# Nanobody designs against ribosomal RNA small subunit methyltransferase D

Target, ribosomal RNA small subunit methyltransferase D: MKIIAGDAKNKRIKSRKGTDTRPTLGSMKESLFSIIAPYVPDSVFLDLFSGSGSISLEALSRGAKRAVMIEKDTEALKYIIENVNTLEYEDRCRAYKNDALRAIEILGRKGEKFDIIFMDPPYKEEICTRVIKAIEKNGILADGGLIISEHHVFEELEEEIGEFKRADERKYGKKCITFYTR

Starting nanobody, numbered sequentially along the chain: DVQLVESGGGSVQAGGSLRLSCAASGKTFSINAMGWFRQAPGKEREGVAAGIRSSGSTYYADSVKGRFTVSLDNAENTVYLQMNSLKPEDTALYYCAAGVRNSRGGLLRGLYDYWGQGTQVTVSS

Backbone model:
Amino acid sequence: MKIIAGDAKNKRIKSRKGTDTRPTLGSMKESLFSIIAPYVPDSVFLDLFSGSGSISLEALSRGAKRAVMIEKDTEALKYIIENVNTLEYEDRCRAYKNDALRAIEILGRKGEKFDIIFMDPPYKEEICTRVIKAIEKNGILADGGLIISEHHVFEELEEEIGEFKRADERKYGKKCITFYTR
Amino acid sequence: DVQLVESGGGSVQAGGSLRLSCAASGKTFSINAMGWFRQAPGKEREGVAAGIRSSGSTYYADSVKGRFTVSLDNAENTVYLQMNSLKPEDTALYYCAAGVRNSRGGLLRGLYDYWGQGTQVTVSS
């Protein structure tokens, strides 16, 4: 896997063996960042299911101010830390081992606000809707902010979830990316 | 209500240039973003370039950066798209769009409230 654009362009990042397939994942990441380009510079970025950190690290390379990465899996977190060190982004991001819903509550109690909130949860759960409702309840989306849900094509997300409205939806094979704003 | 009328489309050989324009009329006072989207056959409509009236900021899809330039003429309520170094993959129906809601603007289709009928751009090899 590698960074597509920004100050870390073409630098390689590591992921768990067998999870880094370049063609489809790279094409989807390139499309996503083309769409959200206006939002990324100086943004505070939250990644709730971070995996190897690919999305957050791309955002940092493209000018995001800070990134917070949440990952429940210990092995994935080790890759996040290694990749952060490789890119020298230690001062611009933090990675936490936590459940996404629990992390949202903690961030809300701390009064944290995020310009971009990204999620790529496990396919077999209705967790995107639950996470979006938690974001609303805990007030962690900044004014003018953007919620991005990567989900399976079989998981239908509603046009409205609480105060948030779907601003766009794109399909990439078996995956969708759905965008919400206030 | 706002009406958008595109012009400047046509056919050109690869490497050539075209300039699109789009004039807005009607209740234009509330418009804060104007931009260009395109749709190739069998594909979803995608953002190309956008400008923000209040800040002067401009945004580009990665596939067109360095080749396309968007500009706004606020006095004429007109947005332009200068398209240089055209490629066959730029072939599409190009739509003008205008939005009132989001001060950041961008390339999200749902942020645009008004749409033109489109102008065809065809790039042959």

All structures and binding outcomes here are computed predictions, with no experiment behind them.

## R101W

The first design makes the swap R101W in the binder's CDR3, and the predicted call is reduced binding. Neither the starting nanobody nor this variant docks convincingly, so there are no contacts to explain the drop. The starting sequence remains the baseline.

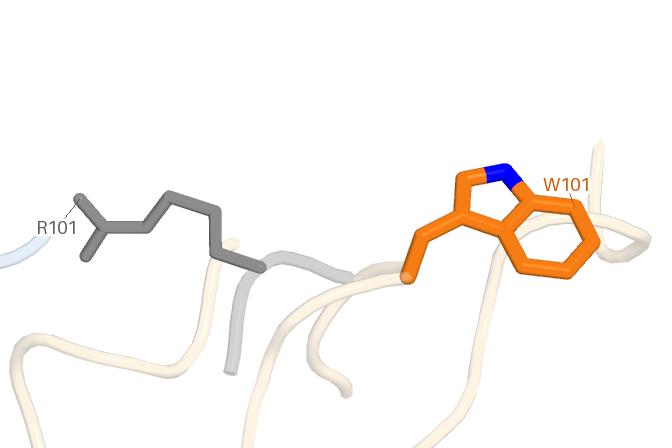
R101W, with the old binder overlaid on the new pose, the old side chain gray and the new one orange; target residues would be blue, but none is close enough to draw. In every panel, a dashed line is a polar contact in that particular model; a bond that most other predictions lack is treated as absent in the text.

## L108N

If L108N is made in CDR3, the binder is expected to bind worse. A hydrophobic side chain becomes a polar amide, but with the pose still uncertain, the loss cannot be traced to a contact. L108 stays.

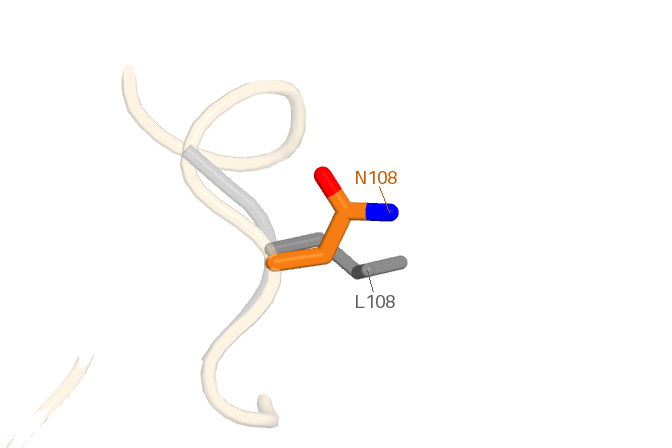
L108N, with the old binder overlaid on the new pose and no target residue near enough to draw.

## R104H + G105F

With R104H + G105F in place, the target is predicted to be engaged better than by the baseline. CDR3 now has a credible pose. Binder H104 rests against target G144, while F105 nestles among target Y39, I116, G144, G145 and L146.

The ring plausibly supplies an anchor that glycine could not, as the target's glycines leave room beside its aromatic and aliphatic side chains. The swaps are not tested separately, and both enter the baseline.

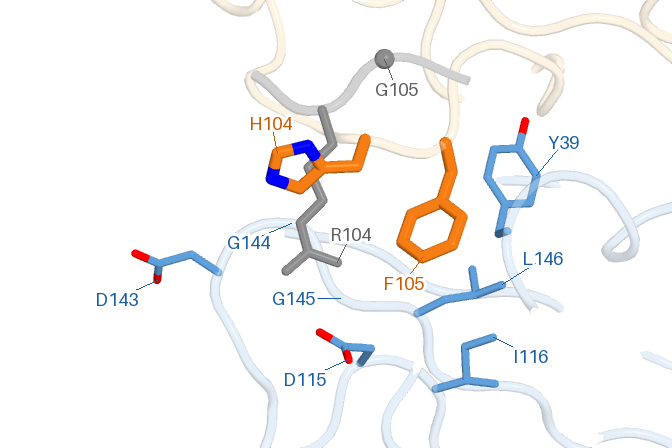
R104H + G105F near target Y39, I116, G144, G145 and L146, with the old binder overlaid on the new pose.

## R109A

R109A, in CDR3, is predicted to bind more weakly than the baseline. Binder R109 lies against target D168, forms a salt bridge with it and hydrogen-bonds to the backbone of target E169. Alanine only grazes target A167 and D168, and binder R101 also loses its hydrogen bond to the target's T181 backbone.

The arginine's polar contacts apparently outweigh any repulsion from nearby target R170. R109 is retained.

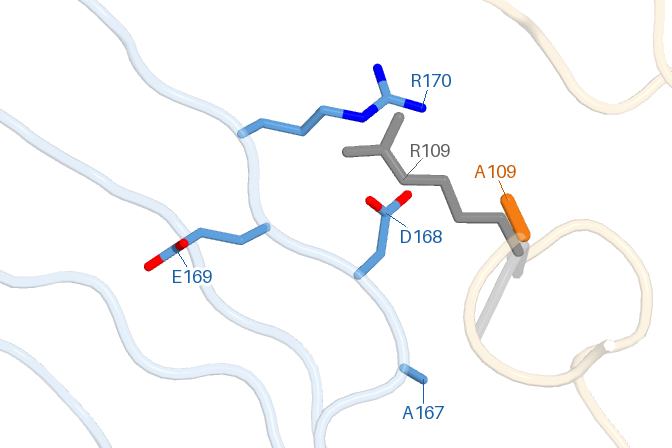
R109A beside target A167, D168, E169 and R170.

## F29S + Y59L

Once F29S + Y59L is made, the modelled interaction is strengthened. Binder position 29, in CDR1, makes no lasting contact with either side chain. In CDR2, L59 leans on target Y39 as the tyrosine did, so that contact does not need a ring.

Elsewhere, binder F105 gains packing against target T181, and binder R109 against target R170. CDR3 may be seating better, though neither swap can be singled out as the cause. Both carry forward.

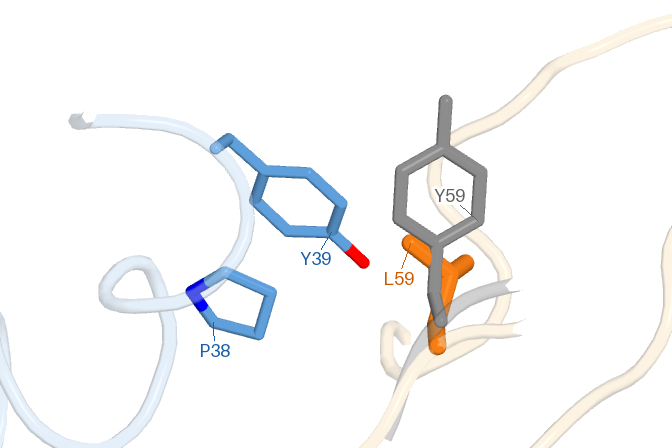
Y59L next to target P38 and Y39.

## H104R

With H104R, which restores the starting residue in CDR3, predicted binding goes up. Histidine only rests against target G144, whereas arginine keeps that contact and adds a hydrogen bond to the G144 backbone. Its length and hydrogen-bond donors seem well suited to this target loop.

R104 joins the baseline. The result also suggests that G105F drove the earlier gain from R104H + G105F.

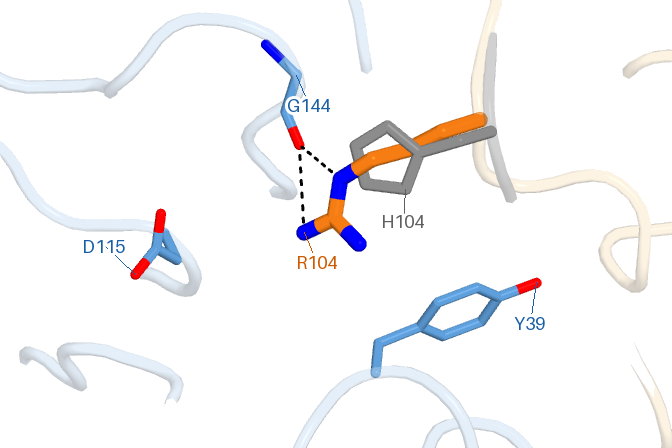
H104R near target Y39, D115 and G144.

## R104L + G106F + G110K

For R104L + G106F + G110K, all in CDR3, the predicted call is sharply reduced binding. The binder no longer has a reliable pose.

Leucine cannot supply binder R104's side-chain hydrogen bond to target G144. Phenylalanine adds bulk where binder G106 only brushes target Y39. Lysine adds a long side chain where binder G110 pairs backbone to backbone with target A167. Any of these could be responsible, and none is kept.

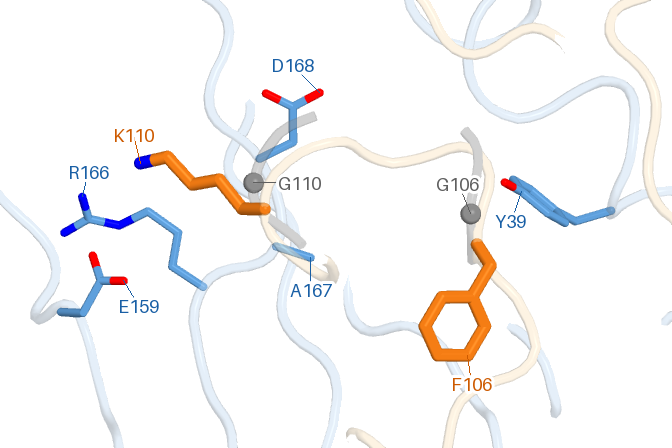
G106F and G110K, with target Y39, R166, A167 and D168.

## F105L + G106S

If F105L + G106S is made, the binder is predicted to bind worse. Binder L105 still meets target Y39, L146 and T181, and its backbone hydrogen-bonds to Y39, but it loses the ring's contact with target G144 and G145. Binder S106, like glycine, scarcely reaches Y39.

Binder L108 picks up contact with target Y39, but binder R101 loses hydrogen bonds to target K165 and T181, and binder R104 loses its bond to target G144. Leucine may fill the site too poorly to hold the loop in place, although serine could contribute. The baseline stands.

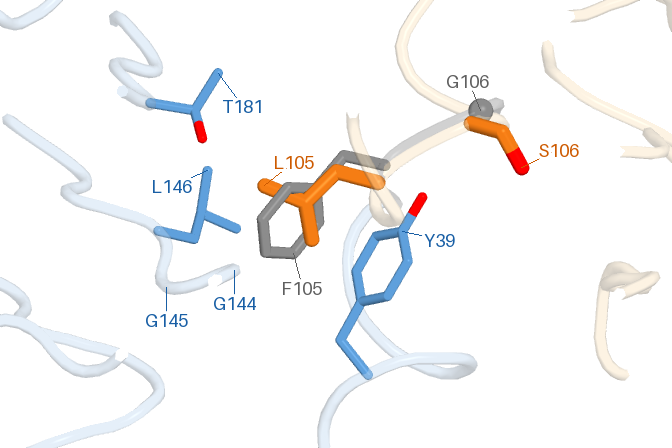
F105L + G106S against target Y39, G144, G145, L146 and T181.

## G110K + L111F

With G110K + L111F in place, the target is predicted to be engaged far worse than by the baseline. No dependable pose remains.

Both baseline residues meet target A167, binder G110 through a backbone hydrogen bond and binder L111 through packing. Larger side chains probably crowd this close approach to the target's strand. G110K has now featured in two designs that lose the pose, but never alone. Both swaps are dropped.

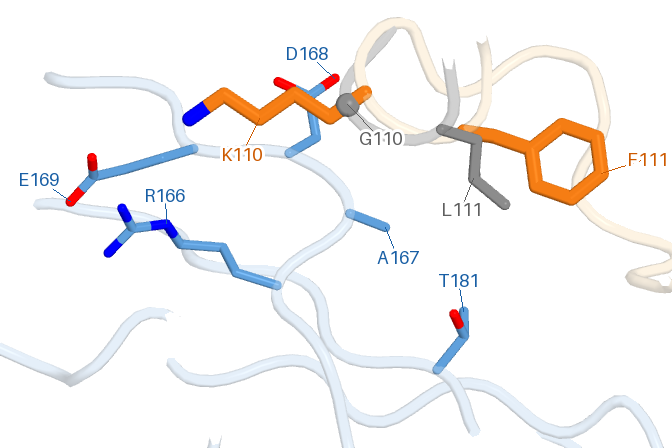
G110K + L111F along target R166 to E169, with T181 also drawn.

## L107Y + R109K

L107Y + R109K is computed to be far weaker than the baseline. The docking again becomes uncertain.

Binder L107 sits against target P38, with its backbone hydrogen-bonded to target Y39, and tyrosine may be too large for that spot on the helix. Lysine keeps binder R109's charge but lacks the forked guanidinium that can engage target D168 and the E169 backbone together. The two effects cannot be separated, and the baseline is unchanged.

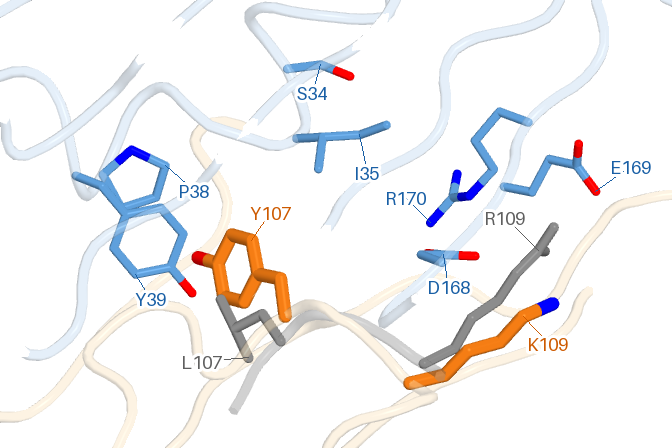
L107Y + R109K, with target P38, Y39, D168, E169 and R170.

## R109H

Once R109H is made, the predicted interaction is severely undermined. Binder H109 still contacts target D168 and hydrogen-bonds to it, but the salt bridge, the bond to target E169's backbone and the packing on target R170 are gone. A new salt bridge from binder E44 to target R170 does not make up the loss.

Together with the alanine result, this suggests that the position needs arginine's reach and charge. R109 stays.

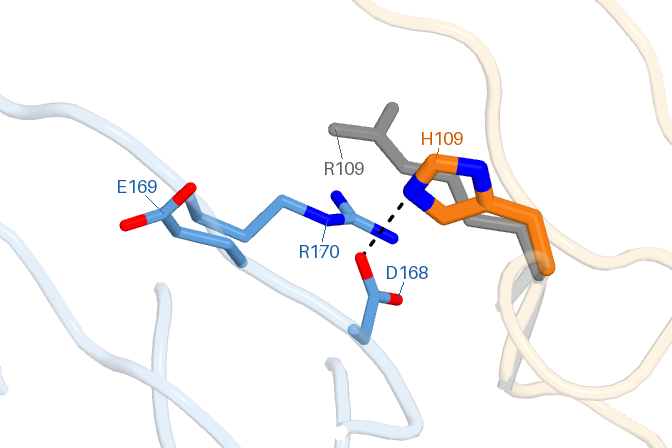
R109H beside target D168, E169 and R170.

## L108I

With L108I, predicted binding goes down steeply. Binder L108 rests on target A167, while isoleucine also reaches target Y39, L146 and D168. Around it, however, binder R101 loses its hydrogen bond to the target's K165 backbone, and binder R104 and F105 lose packing on target G144 and T181, respectively.

Isoleucine branches closer to the backbone and may shift the loop, so broader local contact need not mean a better fit. Leucine is kept.

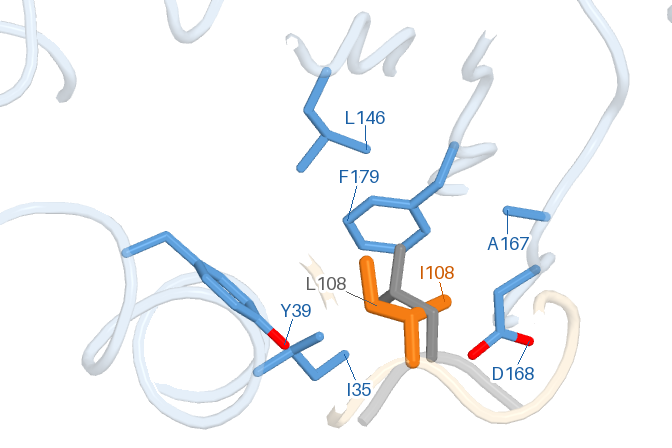
L108I among target I35, Y39, L146, A167, D168 and F179.

## S55D + R101W + G106V

For S55D + R101W + G106V, the predicted call is enhanced binding. Binder position 55, in CDR2, stays off the interface, and binder V106 skims target Y39 as glycine did.

The clearest change is at binder position 101. Arginine hydrogen-bonds to target K165, R166 and T181 but sits near K165's like charge. Tryptophan removes that repulsion, spreads across target K165, R166, A167, T181 and R182, and hydrogen-bonds to the R182 backbone. Binder L59 also gains contact with target P38, while binder R104 loses its packing on target G144.

R101W alone fared worse in the starting nanobody, so any benefit probably depends on context, such as an already anchored CDR3. It is not isolated here, and all three swaps enter the baseline.

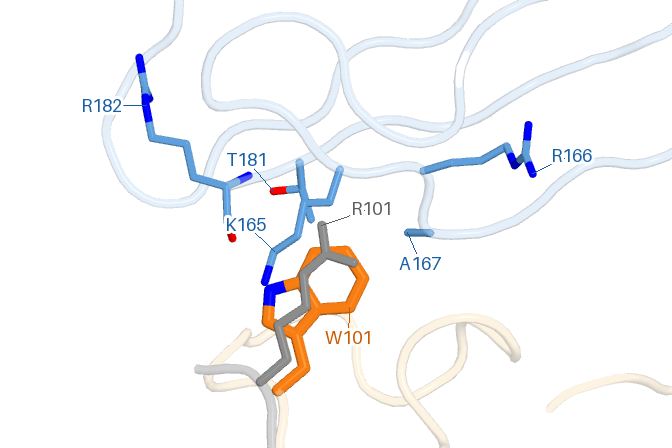
R101W against target K165, R166, A167, T181 and R182.

## F105A + V106S + G110D

If F105A + V106S + G110D is made, the binder is expected to bind far worse. It loses its defined pose.

Alanine removes the binder ring lodged between target Y39 and the G144 to L146 segment. Aspartate at binder position 110 adds bulk and negative charge beside the backbone pairing with target A167, near acidic target D168. Either seems a likelier cause than V106S, at a position with little contact. None carries forward.

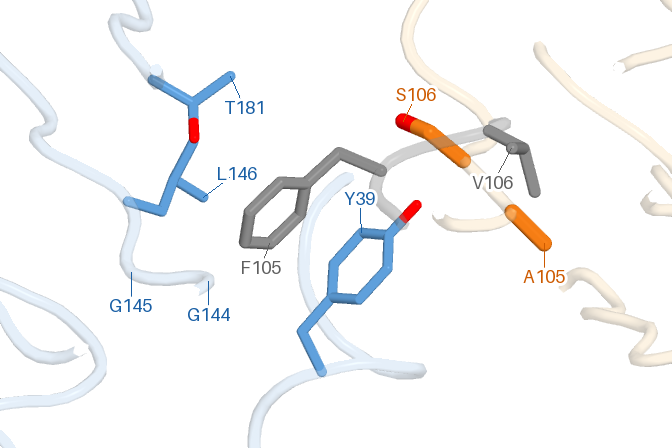
F105A and V106S near target Y39, G144, G145, L146 and T181, with the variant overlaid on the baseline's pose.

## N102S + R104F

With N102S + R104F in place, modelled engagement is far worse than the baseline's. Binder S102 loses asparagine's faint contact with target R182. Binder F104 cannot make arginine's hydrogen bond to target G144 and only brushes target Y39.

Binder W101 also slips off target R166 and A167, and the salt bridge from binder E46 to target R170 disappears. Losing R104 is the likelier cause, given the H104R result, though N102S may contribute. Both swaps are discarded.

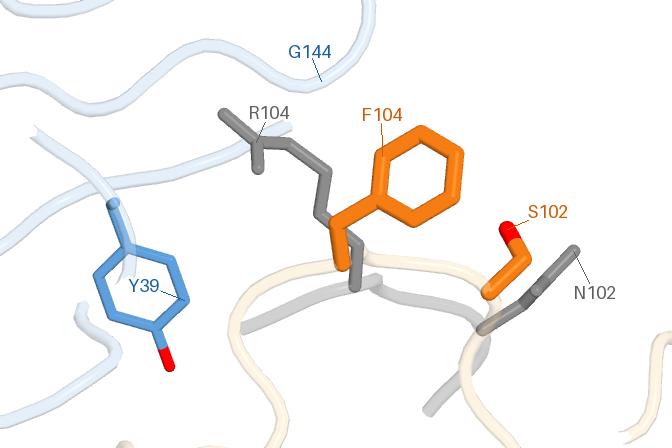
N102S + R104F, with target Y39 and G144.

## The final design and what the target favors

The best design carries F29S + S55D + Y59L + R101W + G105F + G106V. It has a confidently modelled interface and is predicted to bind far better than the start.

Final sequence: DVQLVESGGGSVQAGGSLRLSCAASGKTSSINAMGWFRQAPGKEREGVAAGIRSDGSTLYADSVKGRFTVSLDNAENTVYLQMNSLKPEDTALYYCAAGVWNSRFVLLRGLYDYWGQGTQVTVSS

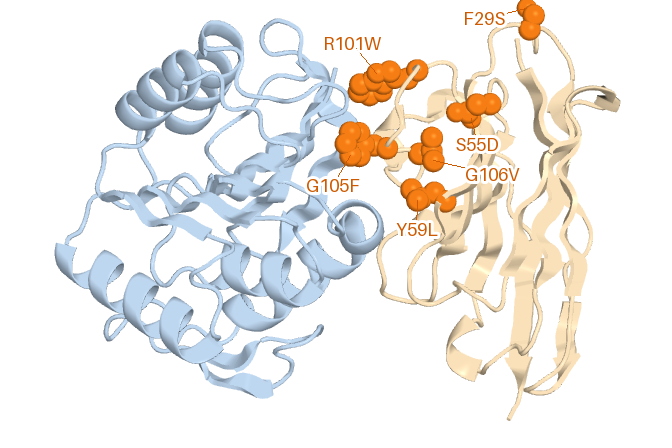
The final complex, with the target pale blue, the binder pale orange and the side chains that differ from the start as orange spheres.

The predictions favor a CDR3 that spans the target's P38 and Y39 helix, its G144 loop and its K165 to R170 strand. On the helix and loop side, they favor an aromatic anchor at binder position 105, an arginine at 104 to bond with the target's G144 backbone, and leucines at binder 59 and 107 against the helix.

Along the strand, they favor binder R109 paired with target D168, and binder L108, G110 and L111 fitted closely around target A167. In this setting, binder W101 appears to suit the basic patch of target K165, R166 and R182. The framework helps too, with binder E46 and the R45 backbone holding target R170.

The predictions argue against replacing binder R109 or changing L108, even to isoleucine. On the less direct evidence of combined swaps, they also disfavor shrinking binder F105, putting a hydrophobic residue at 104, and enlarging 107, 110 or 111. Binder positions 29, 55 and 106 make little or no contact and look like the freest to vary.